The target is the putative sugar epimerase YhfK.

Target sequence: MKVFQIGAAGGVGRRLAQRLTGRGDQVTGMHRNPEQAETVAATGATPVAGDLIHDTVEDLAAKIAGHDAVVFSAGAHGTGPDKTTAIDGAGLEKAAAAAAQAGVSRFVLVSVFPDAGRDRETSAGFEHYMRVKKSADVHLTHTALDWIVVRPGTLLDDPGSGTVTAGLAIEYGSVARDDVAAFIDAALHEPALNRVIVELTGGSTPVADAVAELVAATTRRS

Starting minibinder: MSAYENHERILKKLSPFIPEDPEIFDVMYFFAQGGELSEENFKKLERFVEKYKGKAPGLKLKR

The two are predicted to dock like this:
Amino acid sequence: MKVFQIGAAGGVGRRLAQRLTGRGDQVTGMHRNPEQAETVAATGATPVAGDLIHDTVEDLAAKIAGHDAVVFSAGAHGTGPDKTTAIDGAGLEKAAAAAAQAGVSRFVLVSVFPDAGRDRETSAGFEHYMRVKKSADVHLTHTALDWIVVRPGTLLDDPGSGTVTAGLAIEYGSVARDDVAAFIDAALHEPALNRVIVELTGGSTPVADAVAELVAATTRRS
Amino acid sequence: MSAYENHERILKKLSPFIPEDPEIFDVMYFFAQGGELSEENFKKLERFVEKYKGKAPGLKLKR
């Protein structure tokens, strides 16, 4: 499988690239900063320079062309509402349009739980982030792409256990970045898991079984 | 102690001040998401450390 990753230098992104290349898949990892090229290459992925904000749909489509899937895990990471709008919002919309133009229908978005921050005071900037992430989910789910929206809980640096809780709606919780990467890797290799929003935390179900259970739960005619 | 461990510990010590400065939660959340502080979020953390150094012990931020 050939996978184009937007956000490949990030915590989830680089772990996913390591898993995909480790199984013999080909990964192209897009990065904005030249300093990130070594981080991307260290995963076994091919680094490609790109600028999600300034590239046109046509520029990005040319980079995506010839791949089998796109994974979007890029974000502003709290660097301000303008960057959140430009990357998490408009950037996601651009990537979806570019994937469609390139004829690459498989598209995974790393999103967020709606429950993030609901148990505390939050800033206007955080609430803007939550609105933009929701709007991105809405946009992607209304495309003709073969999309999956993955909503991980609070991300942890702990080693992955290879086990998760996954469902259409689950209790908020924490999850290792490596287990999120393992879930996305498994989901990319299961075409029957399609056009679903999945909430994901740490748990006791092996990732392969969690994917199979989601397929069973979401397939109307099996 | 690594920079990651230092930043995590500092943010935990600042968490009681989230009601006064909700942006502390933003830095905590995005630190957890990225596994590191962006340059912008590190600058915010520096400002919070300066603001609260008289109200919480051991806010020695490492670069």

All structures and binding outcomes here come from computation, and none has been measured.

## Candidate 1: positions 4 and 32

The binder changes from Y to K at position 4 and from A to Y at position 32. Y4 rests against the target's D157, while A32 hydrogen bonds through the backbone with target R177.

The pair is predicted to improve binding greatly and becomes the baseline. K4 forms a salt bridge with D157, despite lying near the like charge of R177. Y32 keeps the backbone bond and lays its ring against target T154 and L156. Charge pairing and added buried surface could both contribute.

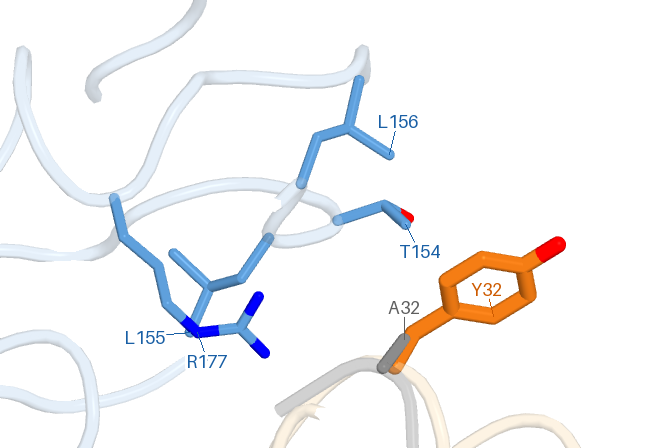
A to Y at position 32 near target T154, L156 and R177, with the old side chain gray, the new one orange and the target blue. Dashes in these pictures mark polar contacts in a single prediction; only those that persist from model to model count as bonds in the text.

## Candidate 2: positions 26 and 41

Next come D to E at position 26 and N to S at position 41. Binder D26 hydrogen bonds to target S123, and N41 only grazes target H77 and G78.

Predicted binding is impaired, so the baseline stands. E26 keeps the bond and also reaches the S123 backbone and target F126, while S41 makes no lasting contact. Binder P22 slips from target T122 and S123 toward R120, a shift that may cancel the gains.

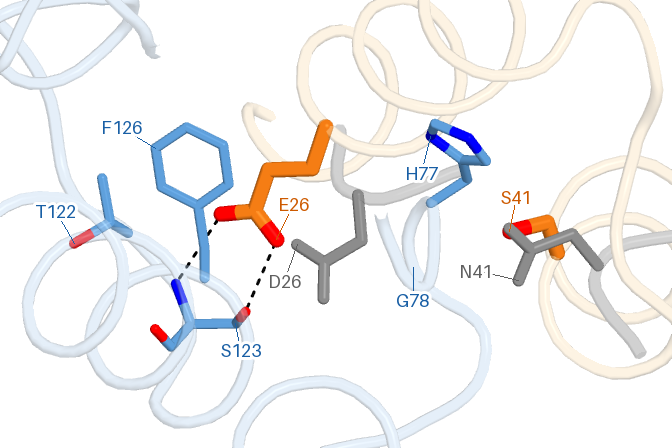
D to E at position 26 and N to S at position 41, with target H77, G78, S123 and F126.

## Candidate 3: positions 26 and 30

This candidate has D to L at position 26 and F to T at position 30. The aspartate bonds to target S123, and the phenylalanine sits against target H77, G78 and Y129.

The changes are predicted to impair binding severely, leaving no reliable bound arrangement. Leucine's side chain cannot hydrogen bond and threonine covers far less than a ring, so either could be responsible.

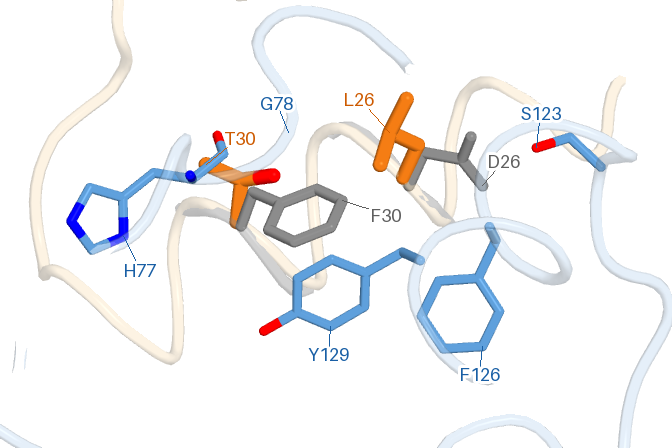
F to T at position 30 and D to L at position 26, overlaid on the baseline pose near target H77, S123 and Y129.

## Candidate 4: positions 19, 30 and 35

The changes are P to N at position 19, F to K at position 30 and G to K at position 35. Binder P19 brushes target E121, F30 lies against target H77, G78 and Y129, and G35 skims target D157 and R177.

Modelled binding is badly impaired, and the binder's placement is uncertain. Losing the F30 ring is again a suspect, though replacing proline and glycine may also disturb the backbone.

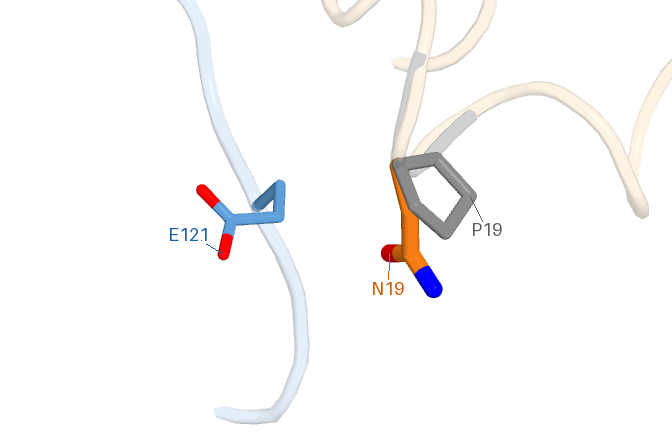
P to N at position 19, overlaid on the baseline pose beside target E121.

## Candidate 5: positions 18, 31 and 32

Here the binder takes I to F at position 18, F to L at position 31 and Y to R at position 32. I18 lightly touches target R120 and E121, F31 has no regular target partner, and Y32 meets target T154, L156 and R177.

The prediction is a large impairment, with no dependable docking. Arginine at 32 would put positive charge near R177, which is one plausible cause.

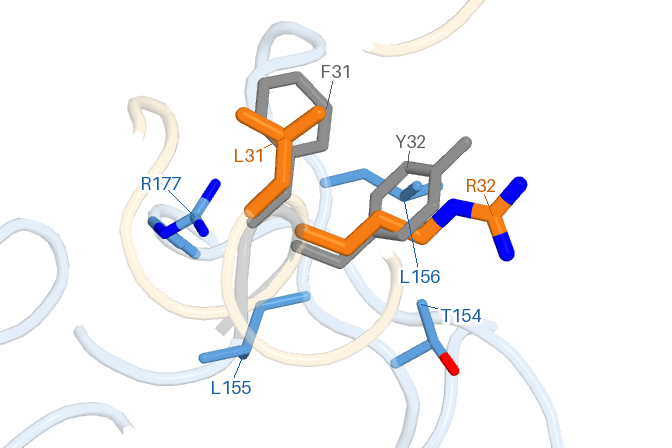
Y to R at position 32 and F to L at position 31, with target T154, L156 and R177.

## Candidate 6: positions 26 and 29

D to E at position 26 is now paired with Y to F at position 29. Binder D26 bonds to target S123, and Y29 nestles against target A116, F126 and Y129.

This combination is predicted to impair binding. F29 trades A116 for target V112, and E26 behaves as in candidate 2. Binder P22 again moves toward target R120, leaving E121, T122 and S123, so the longer side chain may displace the start of helix 2 in this setting.

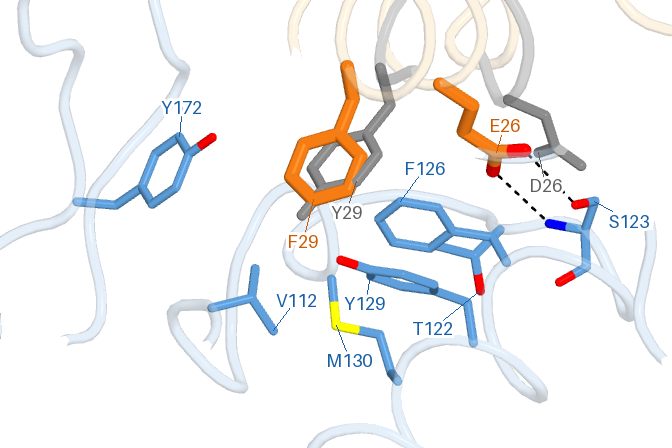
Y to F at position 29 and D to E at position 26, with target V112, S123, F126 and Y129.

## Candidate 7: positions 25, 29 and 41

This one combines F to Y at position 25, Y to F at position 29 and N to S at position 41. Binder F25 lies against target G117, R120, T122 and F126, Y29 against A116, F126 and Y129, and N41 just reaches H77 and G78.

Together they are predicted to improve binding, and all enter the baseline. Y25 gives up T122 but hydrogen bonds to the G117 backbone, and F29 meets target V112. S41 stays marginal, while binder S38 gains a bond to the G78 backbone. The new hydrogen bonds are a likely benefit, though no change is tested alone.

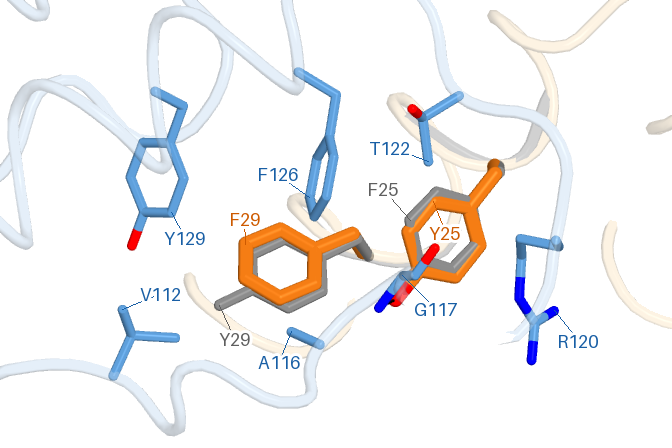
F to Y at position 25 and Y to F at position 29, with target V112, G117, F126 and Y129.

## Candidate 8: positions 18 and 33

The binder receives I to S at position 18 and Q to N at position 33. I18 is at the fringe of target R120 and E121. Q33 hydrogen bonds to target H77 and Y129 and, through the backbone, to R177.

Computed binding is sharply impaired, and no convincing complex forms. Asparagine may be too short to reach glutamine's partners, and serine at 18 could weaken the binder's own packing.

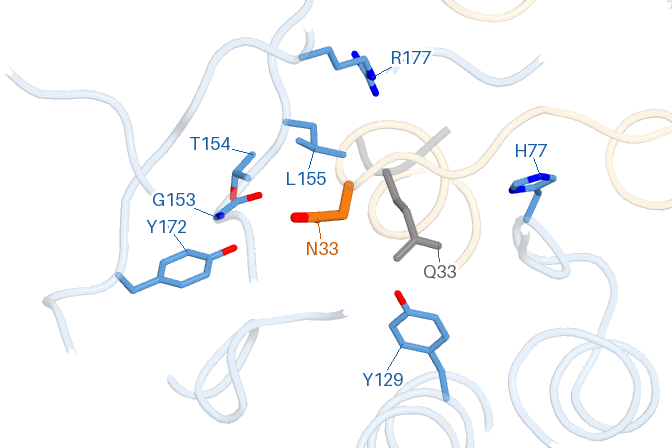
Q to N at position 33, with target H77, Y129 and R177.

## Candidate 9: positions 22, 26 and 38

The changes are P to Y at position 22, D to M at position 26 and S to N at position 38. Binder P22 fits against target E121 through S123, D26 bonds to S123, and S38 bonds to the target's G78 backbone.

A severe impairment is predicted, without a trustworthy pose. Bulkier, less polar or longer side chains at these anchor points may simply fail to fit their partners.

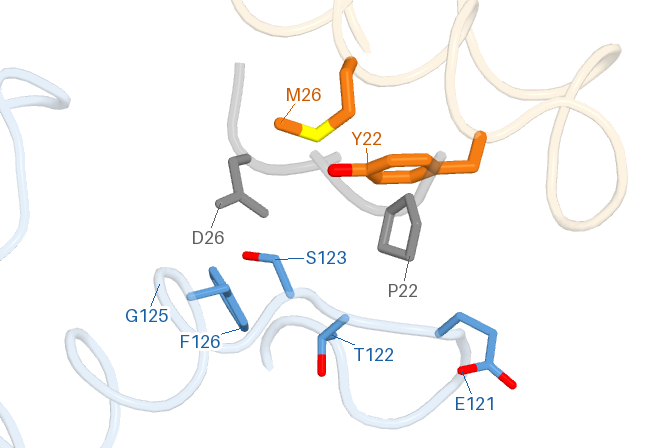
P to Y at position 22 and D to M at position 26, overlaid on the baseline pose near target E121, T122 and S123.

## Candidate 10: positions 26 and 31

D to N at position 26 comes with F to I at position 31. Binder D26 bonds to target S123, whereas F31 makes no consistent target contact.

These are predicted to impair binding heavily, and the docking is unresolved. Asparagine keeps aspartate's size, hinting that the charge matters, but F31 may instead be needed for the fold.

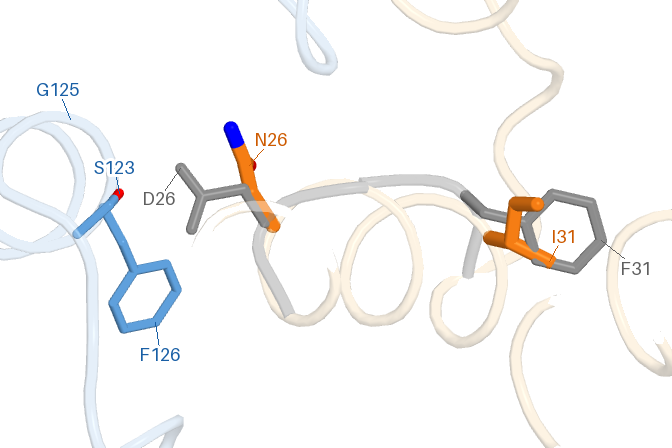
D to N at position 26 and F to I at position 31, overlaid on the baseline pose near target S123 and F126.

## Candidate 11: positions 25 and 38

This candidate carries Y to L at position 25 and S to A at position 38. Binder Y25 touches target R120 and F126 and bonds to the G117 backbone, while S38 bonds to the G78 backbone.

Predicted binding is strongly impaired, with no well-defined placement. Both changes remove a hydroxyl, probably costing the bonds to those target loops.

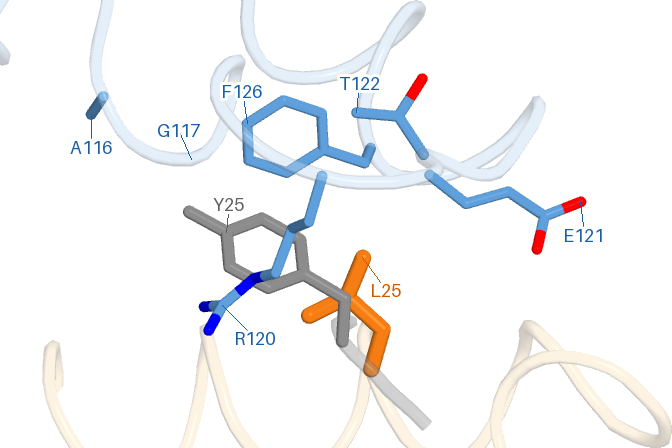
Y to L at position 25, with target G117, R120 and F126.

## Candidate 12: positions 26 and 41

The changes are D to A at position 26 and S to N at position 41. Binder D26 bonds to target S123, and S41 grazes target G78.

The pair is predicted to impair binding greatly. A26 hardly reaches S123 or F126, and binder E40 leaves target T79. New bonds from N41 to the G78 backbone and from binder E23 to S123 apparently do not compensate.

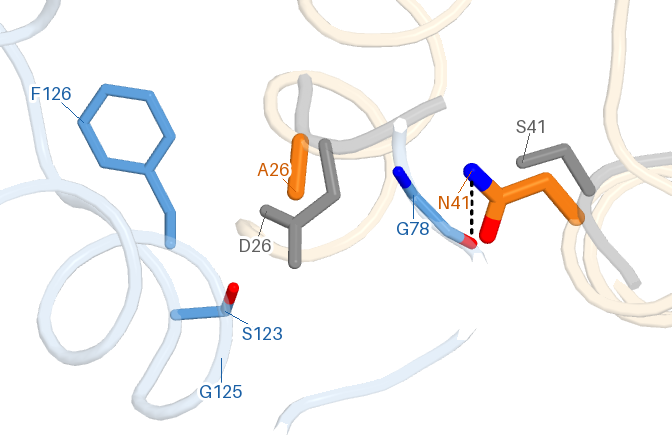
D to A at position 26 and S to N at position 41, with target G78, S123 and F126.

## Candidate 13: positions 26, 48 and 56

Here D to S at position 26 joins F to V at position 48 and A to V at position 56. Only D26, bonded to target S123, steadily engages the target.

Modelled binding suffers a large impairment, and the pose is indeterminate. The lost carboxylate could explain it, as could poorer internal packing.

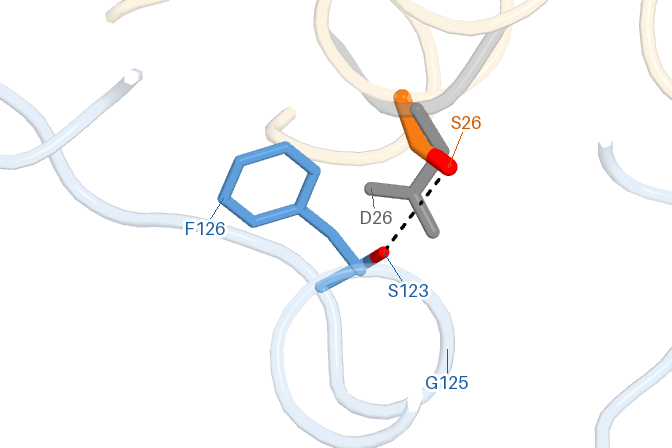
D to S at position 26, with target S123, G125 and F126.

## Candidate 14: positions 25 and 32

The binder's tyrosines are replaced, Y to D at position 25 and Y to F at position 32. Y25 meets target G117, R120 and F126, and Y32 meets T154, L156 and R177.

This is predicted to impair binding severely, leaving no credible docking. Exchanging a ring for a short acid is the more drastic change, though the Y32 hydroxyl may matter too.

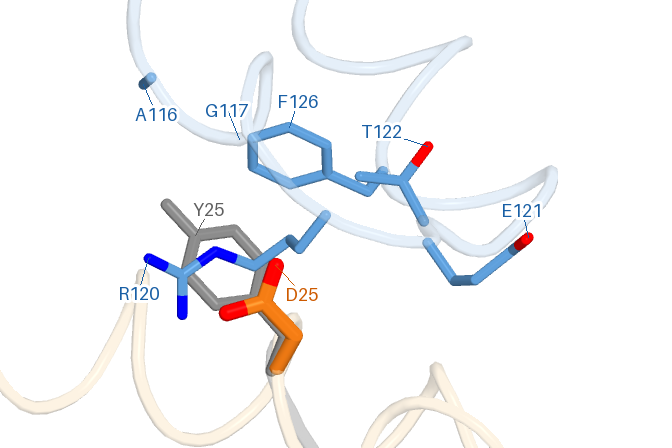
Y to D at position 25, overlaid on the baseline pose near target G117, R120 and F126.

## Candidate 15: positions 25, 26 and 40

The changes are Y to L at position 25, D to S at position 26 and E to Y at position 40. Binder Y25 engages target G117, R120 and F126, D26 bonds to S123, and E40 leans on T79.

Computed binding is much impaired. S26 still bonds to S123 and touches F126, and Y40 covers target T79 and G80. L25 touches G117 and T122 but loses the backbone bond, R120 and F126, which likely outweighs the additions.

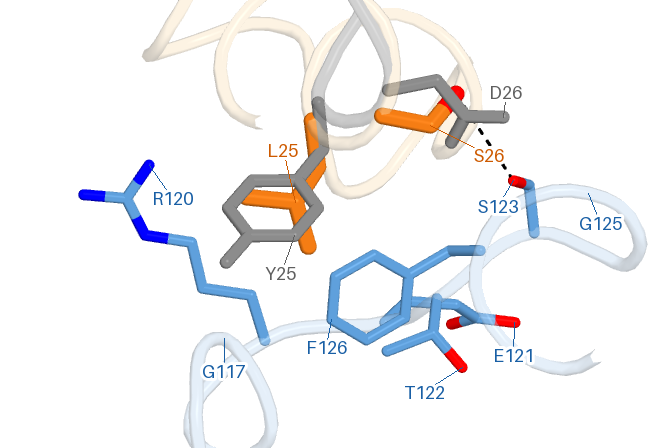
Y to L at position 25 and D to S at position 26, with target G117, T122, S123 and F126.

## Candidate 16: positions 20 and 26

E to K at position 20 accompanies D to E at position 26. Binder E20 has no persistent target contact, and D26 bonds to target S123.

The pair is predicted to improve binding, and both changes are kept. K20 stays clear of the target, while E26 holds the bond and fits against target S123, G125 and F126. Unlike in candidates 2 and 6, binder P22 remains on target T122. Glutamate may suit the revised baseline better, or K20 may help through charge; the contacts do not settle it.

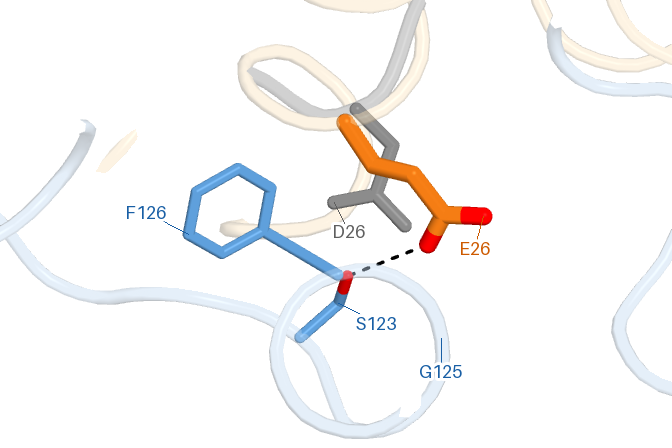
D to E at position 26, with target S123, G125 and F126.

## What the target wants

Candidate 16 is the best design overall, with predicted binding greatly improved over the start.

Final minibinder: MSAKENHERILKKLSPFIPKDPEIYEVMFFFYQGGELSEESFKKLERFVEKYKGKAPGLKLKR

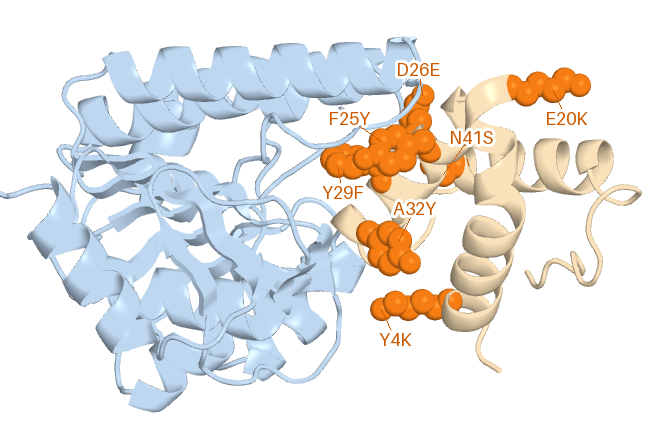
The final complex, with the target pale blue, the binder pale orange and side chains that differ from the start as orange spheres.

The predictions favor an aromatic face on the binder's second helix: tyrosine at 25 bonding to the target's G117 backbone, phenylalanines at 29 and 30 around target Y129, and tyrosine at 32 against target T154 and L156. Around it, they favor lysine at 4 for target D157, proline at 22 against target E121 and T122, glutamine at 33 for target H77 and Y129, and serines at 38 and 41 bonding to the target's G78 backbone. Position 26 appears to need an acid facing target S123, with glutamate's value depending on the rest of the design.

They argue against removing those rings, neutralizing position 26, shortening position 33 or placing arginine at 32 beside target R177. Every candidate combines changes, so these preferences are inferred from patterns, and added contacts alone do not guarantee better predicted binding.